Target, an Hpt domain-containing protein from Lachnospiraceae: MGVFIDKLEAYGADTEVGLARFAGDEGLYERCFYMLIDDENFATLQEAVAAKKYDEAFSAAHALKGVVGNLELAPLYQAVSVAVESLRASKLDNIEAEVAKVAEEYEKIKAL

Starting nanobody, numbered sequentially along the chain: EVQLVESGGGLVQAGGSLRLSCVASGIKFNRYVAAWYRQPPGNERDWVATIFGRLTEQADSVKGRFTVSRDNAKNTLYLQMNSLEPEDTATYYCWDNDPIIWGQGTLVTVSS

Predicted starting complex, target first:
């Protein structure tokens, strides 16, 4: 078990499931994690919500949810899922706060 | 039953090109994570390339020569291999992470 896996576990990731999703290849798991860090979907989500372009926000949030879910980053996945469901239902009263929670979780994984 | 079937392998001269295909049946490819690996004769299976969402990454040894892509409408993952070298000789496997499944492989032989 490497330093990368230990950091993800401390964050709250289910690394046993995550590692299994990557054929037990810790290097691939870590590589895909850094691909998520560079993924434009989060920036797109933030920009779209700020511009009240909610169709674009949903597309970005939905894509981000899939990427985060495949990495088993549970706290971030939960935050993104809340935003996705609000956007799907057009329940936008709290959308800015929900995206702020996504931003908070995203900063935590960037600091790992 | 779920299976991945690779095709497109064969004998090619150094400097040549091949395009590998991997067709999924019984399930759709994971829309986010899929990969190519290869196993050179007498060696361990090595990572070659990954597609993750819209992002791709290749191993340093094949960067600039190999391109991974997919066509979701055809449920197919591709590996375009250009400027092939004898060290690229291997059985090439495709892989999907949900479900976690490997293809049976396709042999690529690059002659000098």
């Amino acid at each position: 078990m490497g330093v990368f896996i230990d950091k993800l576990e401390a964050y709250g990731a289910d690394t046993e499931v995550g590692l299994a999703r990557f054929a037990g290849d810790e290097g691939l798991y870590e590589r895909c994690f850094y691909m998520l860090i560079d993924d434009e979907n989060f920036a797109t989500l933030q920009e779209a919500v700020a511009a009240k372009k909610y169709d674009e926000a949903f597309s970005a949030a939905h894509a981000l949810k899939g990427v985060v879910g495949n990495l088993e980053l549970a706290p971030l996945y939960q935050a993104v899922s809340v935003a996705v469901e609000s956007l799907r239902a057009s329940k936008l009263d709290n959308i800015e706060a929900e995206v702020a929670k996504v931003a908070e979780e995203y900063e935590k994984i960037k600091a790992l | 039953e779920v299976q991945l079937v690779e095709s497109g392998g064969g004998l090619v001269q150094a400097g040549g090109s091949l395009r590998l295909s991997c067709v999924a049946s019984g399930i759709k490819f994971n829309r986010y994570v899929a990969a190519w690996y290869r196993q050179p004769p007498g060696n361990e299976r090595d990572w070659v390339a990954t597609i993750f969402g819209r992002l791709t990454e290749q191993a340093d040894s094949v960067k600039g020569r190999f391109t991974v892509s997919r066509d979701n409408a055809k449920n197919t993952l591709y590996l375009q291999m250009n400027s092939l070298e004898p060290e690229d000789t291997a059985t090439y496997y495709c892989w999907d992470n949900d479900p976690i499944i490997w293809g049976q492989g396709t042999l690529v032989t690059v002659s000098s």

All structures and binding effects described here are computed, and none has been measured.

## Mutant 1: L55F

Problem: The starting binder has no reliably modelled position on the target, so Leu55 in its CDR2 loop has no known partners. How does L55F affect complex formation?

Solution: It is predicted to leave complex formation about the same. A larger, aromatic side chain does not settle the binder into place, and the starting design remains the parent sequence.

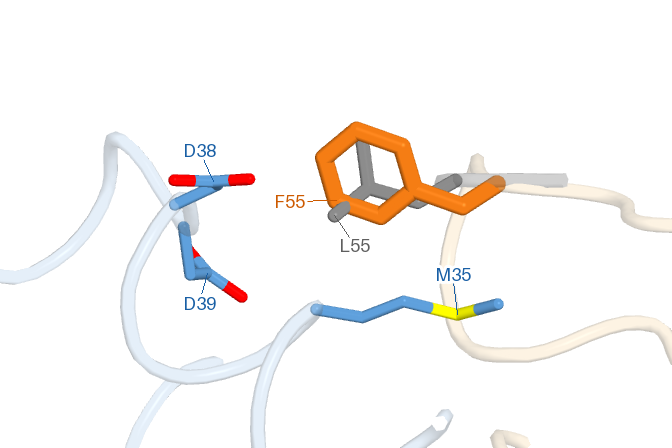
L55F near target Met35, Asp38 and Asp39, with the old side chain gray, the new one orange and target residues blue. Throughout, dashed lines are the polar contacts of just the one model drawn; some don't hold up in repeat predictions, and the text doesn't count them.

## Mutant 2: N97Y

Problem: The binder's Asn97, in CDR3, has no established contacts. What happens to binding with N97Y?

Solution: Predicted binding decreases, and the change is dropped. Tyrosine may be too bulky here, but there is no dependable model of the complex to show it.

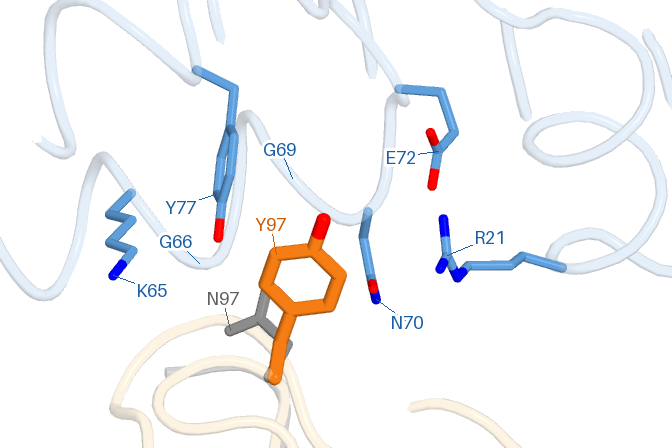
N97Y, with the old binder overlaid on the new pose, near target Arg21, Gly66 and Asn70.

## Mutant 3: R54L

Problem: What the binder's Arg54 touches from CDR2 is uncertain. Is R54L positive, negative or null for affinity?

Solution: Null, the prediction suggests. Trading a positive charge for a hydrophobic side chain leaves the docking unresolved, so arginine stays.

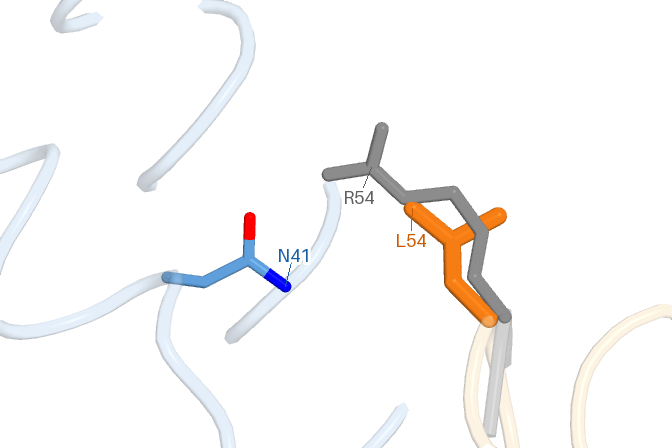
R54L near target Asn41.

## Mutant 4: N97D

Problem: The binder's CDR3 Asn97 still has no assigned partner. Will N97D let it engage the target more strongly?

Solution: No, less strongly, according to the model, and the complex remains ill defined. Aspartate is similar in size but is charged and lacks the amide's hydrogen-bond donor. Since tyrosine also fares worse, the small neutral amide may matter, and Asn97 is retained.

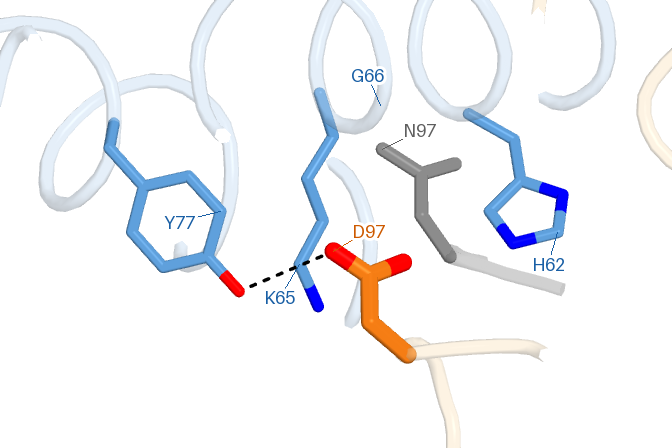
N97D, with the old binder overlaid on the new pose, near target His62, Lys65 and Gly66.

## Mutant 5: N30Y

Problem: No contacts can be trusted for the binder's Asn30, in CDR1. Does N30Y push affinity up or down?

Solution: Neither direction, the calculation indicates. The added ring gives no clear docking arrangement and is not kept.

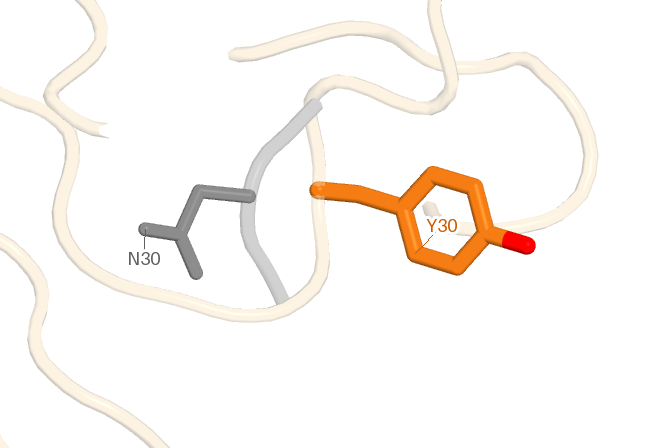
N30Y, with the old binder overlaid on the new pose and no target residue close enough to draw.

## Mutant 6: N30A

Problem: N30A shortens that same binder residue, whose partners are unknown. What is the effect on complex formation?

Solution: Complex formation is predicted to be essentially unaffected, and placement stays uncertain. Neither a larger nor a smaller side chain seems to matter in this parent sequence, which keeps Asn30.

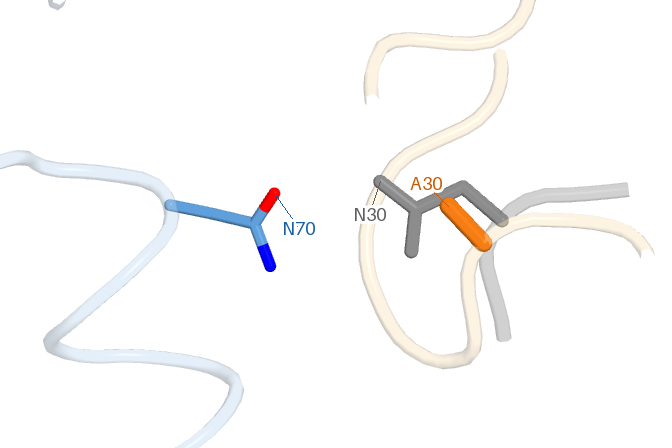
N30A near target Asn70.

## Mutant 7: T50N

Problem: The binder's Thr50, at the start of CDR2, has no reliable contacts. If T50N is introduced, what happens to binding?

Solution: Predicted binding stays put. Exchanging one small polar side chain for another reveals no interface, and threonine remains.

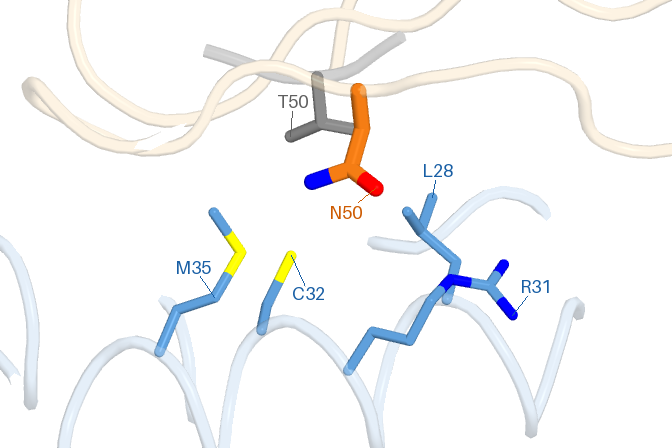
T50N near target Leu28, Arg31, Cys32 and Met35.

## Mutant 8: D98G

Problem: The partners of the binder's Asp98, in CDR3, are undetermined. Rate D98G as positive, negative or null for affinity.

Solution: Most likely null, by computation. Glycine removes a charge and loosens the backbone, yet the binder still finds no definite position. The change is set aside.

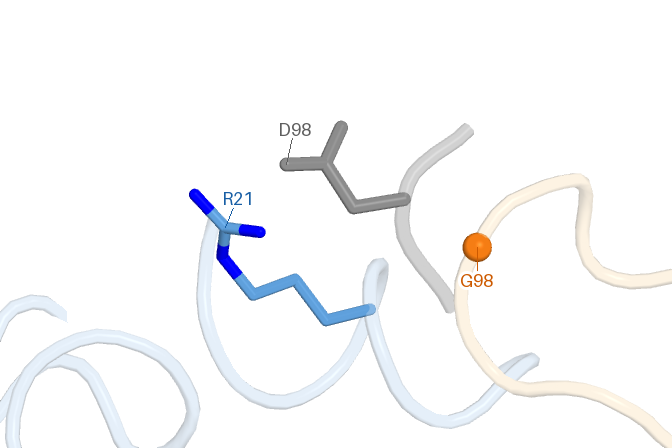
D98G near target Arg21.

## Mutant 9: Y32H

Problem: The binder's Tyr32, in CDR1, cannot yet be placed against the target. Will Y32H strengthen engagement?

Solution: No, the mutant is expected to bind about as strongly. The smaller, more polar ring leaves the complex just as uncertain, so tyrosine stays.

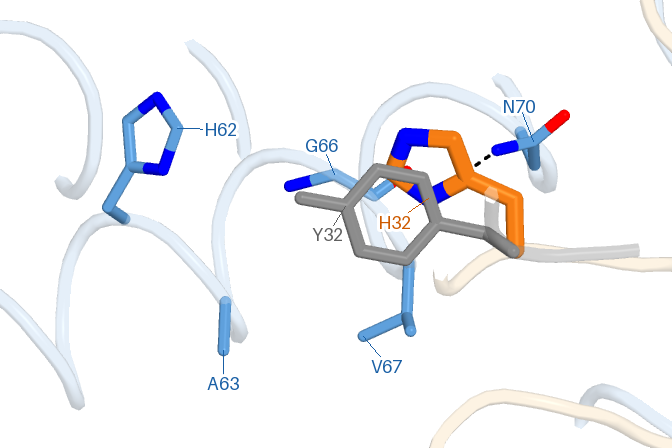
Y32H near target Ala63, Gly66 and Val67.

## Mutant 10: N30G/Y32L/I100P

Problem: The binder's Asn30 and Tyr32 in CDR1 and Ile100 in CDR3 all lack dependable contacts. Does N30G/Y32L/I100P move affinity up or down?

Solution: Neither, in the prediction. No trustworthy interface emerges, and opposing effects could be hidden in the combination. The parent sequence stands.

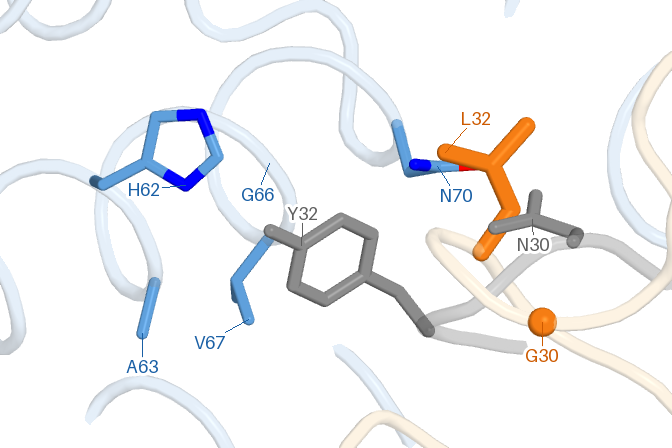
Y32L and N30G near target Gly66, Val67 and Asn70.

## Mutant 11: E57T

Problem: The binder's Glu57, in CDR2, has no known partner. Predict the outcome of E57T for complex formation.

Solution: Complex formation is predicted to be disfavoured, so glutamate stays. Losing the negative charge may be responsible, although no reliable contacts are available to explain it.

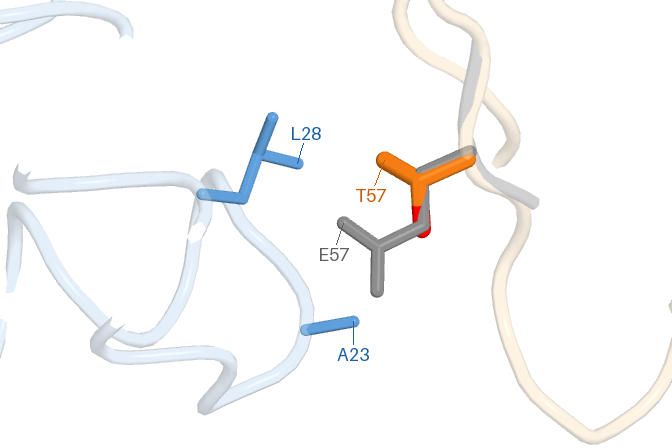
E57T, with the old binder overlaid on the new pose, near target Ala23 and Leu28.

## Mutant 12: V33I

Problem: Contacts are likewise undefined for the binder's Val33, in CDR1. What does V33I do to binding?

Solution: Predicted binding increases, and this mutant becomes the parent sequence. The binder now takes a definite position, with Ile33 resting against target Phe22 and Asn70, both in helices. The extra carbon plausibly improves the hydrophobic fit against the phenylalanine ring enough to favour one arrangement.

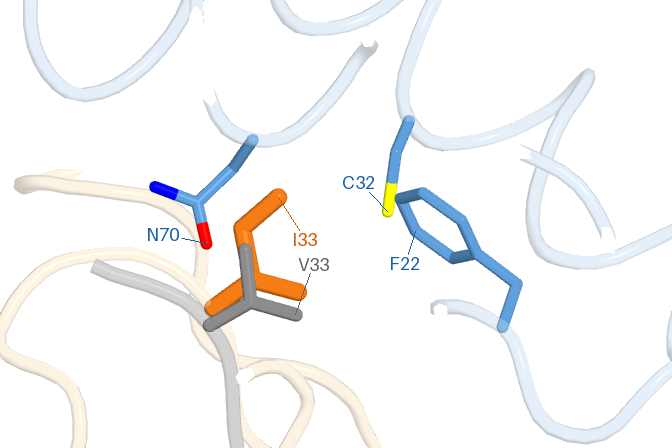
V33I near target Phe22, Cys32 and Asn70.

## Mutant 13: E57D

Problem: In the new parent sequence, CDR2 Glu57 lies against target Arg31 and Met35 and forms a salt bridge with the arginine. Is E57D positive, negative or null for affinity?

Solution: Positive, as modelled, and the change is carried forward. Asp57 keeps the salt bridge and the Met35 contact, though its packing against Arg31 goes, as does that of binder Asn97 against target Arg21. The contacts alone do not explain the gain. Perhaps the shorter side chain holds the charge in place with less flexibility to lose.

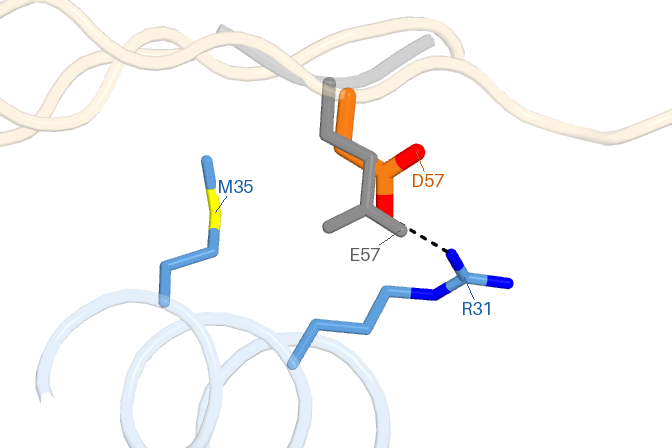
E57D near target Arg31 and Met35.

## Mutant 14: D57V

Problem: The binder's Asp57 pairs with target Arg31 and touches Met35. Will D57V make the binder engage more strongly?

Solution: No, it is predicted to bind far less strongly, and the defined docking is lost. Valine cannot form the salt bridge. Both uncharged, branched replacements here, threonine and valine, fare worse than the acid they replace, which suggests that the charge anchors the interface. Asp57 stays.

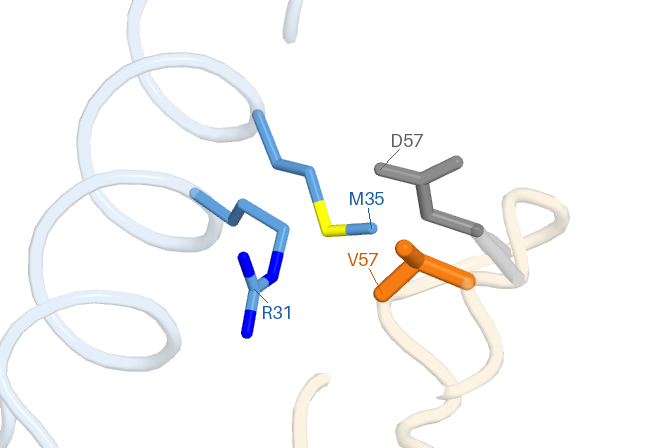
D57V near target Arg31 and Met35.

## Mutant 15: L55Q

Problem: The binder's CDR2 Leu55 now sits against target Met35. Does L55Q push affinity up or down?

Solution: Up, by prediction, and Gln55 joins the parent sequence. It preserves the packing and adds a hydrogen bond to the backbone of target Met35. That bond is the likely benefit, since neither leucine nor the phenylalanine tried earlier has a side chain able to make it.

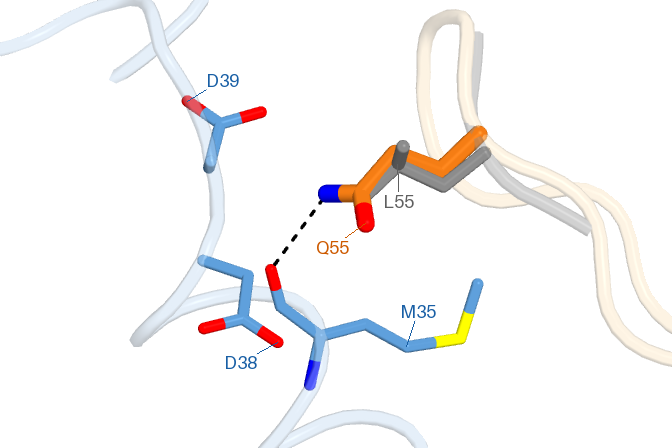
L55Q near target Met35, Asp38 and Asp39.

## Mutant 16: G53L

Problem: The binder's Gly53, in CDR2, makes no lasting contact with the target. How does G53L affect complex formation?

Solution: Complex formation is predicted to be favoured, and the change is kept. Leu53 reaches Val67 on a target helix, probably burying hydrophobic surface that glycine cannot cover. This appears to outweigh two lost contacts, binder Tyr32 with target Ala63 and binder Phe52 with target Leu71.

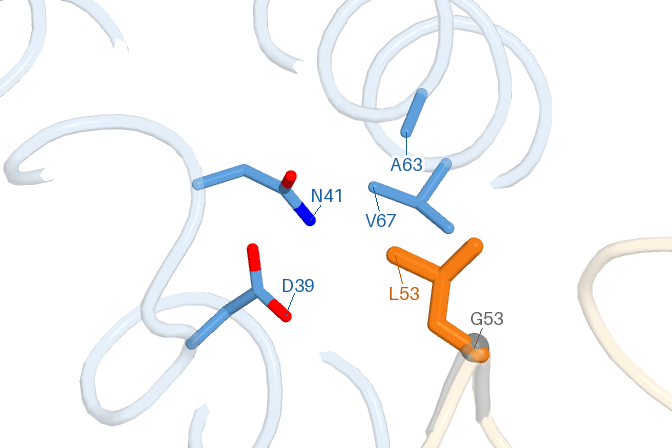
G53L near target Asp39, Asn41, Ala63 and Val67.

## Mutant 17: A34M/F52L/I100P

Problem: The binder's CDR1 Ala34 has no steady target contact. Its CDR2 Phe52 nestles against target Cys32, Met35, Leu36 and Val67, and its CDR3 Ile100 against target Arg21. What happens to binding with A34M/F52L/I100P?

Solution: Predicted binding increases, and all three changes are kept. Met34 makes no steady contact either, Leu52 retains all of phenylalanine's partners except Leu36, and Pro100 still meets Arg21. Elsewhere, binder Asp57 gains packing against target Arg31. Target Asn70 gains a contact with binder Asp98 but loses its hydrogen bond to binder Asn30 and its contact with binder Ile33.

Leucine may fit the hydrophobic patch more easily, or proline may stiffen CDR3, but no change can be credited alone. I100P also appears in mutant 10, with different companions and no predicted gain.

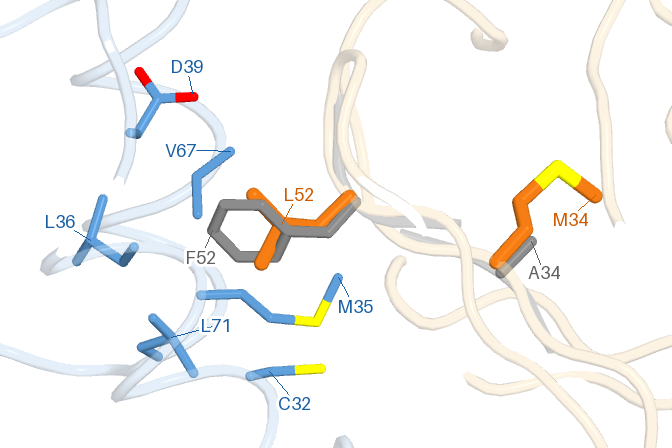
F52L and A34M near target Cys32, Met35, Leu36 and Val67.

## The best design

Mutant 17 is the best overall, carrying V33I/A34M/F52L/G53L/L55Q/E57D/I100P. Its interface is confidently modelled, and its predicted binding is far better than that of the starting design.

Final sequence: EVQLVESGGGLVQAGGSLRLSCVASGIKFNRYIMAWYRQPPGNERDWVATILLRQTDQADSVKGRFTVSRDNAKNTLYLQMNSLEPEDTATYYCWDNDPPIWGQGTLVTVSS

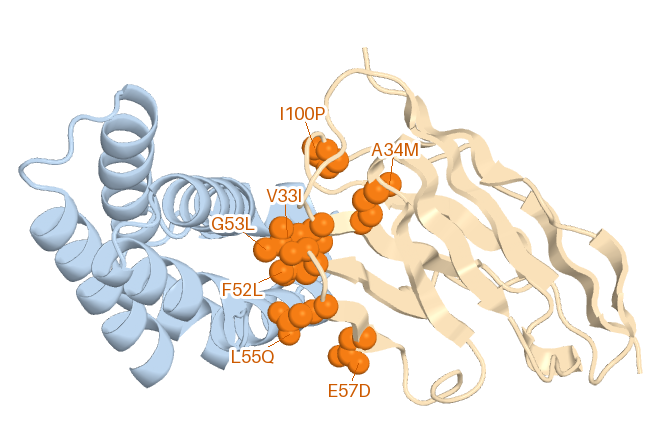
The whole final complex, with the target pale blue, the binder pale orange and side chains that differ from the start as orange spheres.

## What this target wants

The predictions favour hydrophobic side chains against the target's helices. Binder Ile33 covers target Phe22, Leu52 covers Cys32, Met35 and Val67, and Leu53 covers Ala63 and Val67. The binder's Tyr37, Trp47, Thr50 and Trp95 surround target Leu28, although no mutant establishes their importance.

Specific polar partners complete the modelled interface. The best supported are an acid at binder position 57, preferably aspartate, for target Arg31, and glutamine at 55 for the backbone of target Met35. Binder Asn97 hydrogen-bonds to target Asn70 and the backbone of Arg21. Binder Arg54 and Asp98 form salt bridges with target Glu40 and Arg21, respectively, and binder Tyr37 hydrogen-bonds to target Asp25.

The predictions argue against valine or threonine at binder position 57, and against tyrosine or aspartate at 97. The changes with little effect all come before the binder has a defined position, so they do not show that those sites are free to vary in the final complex.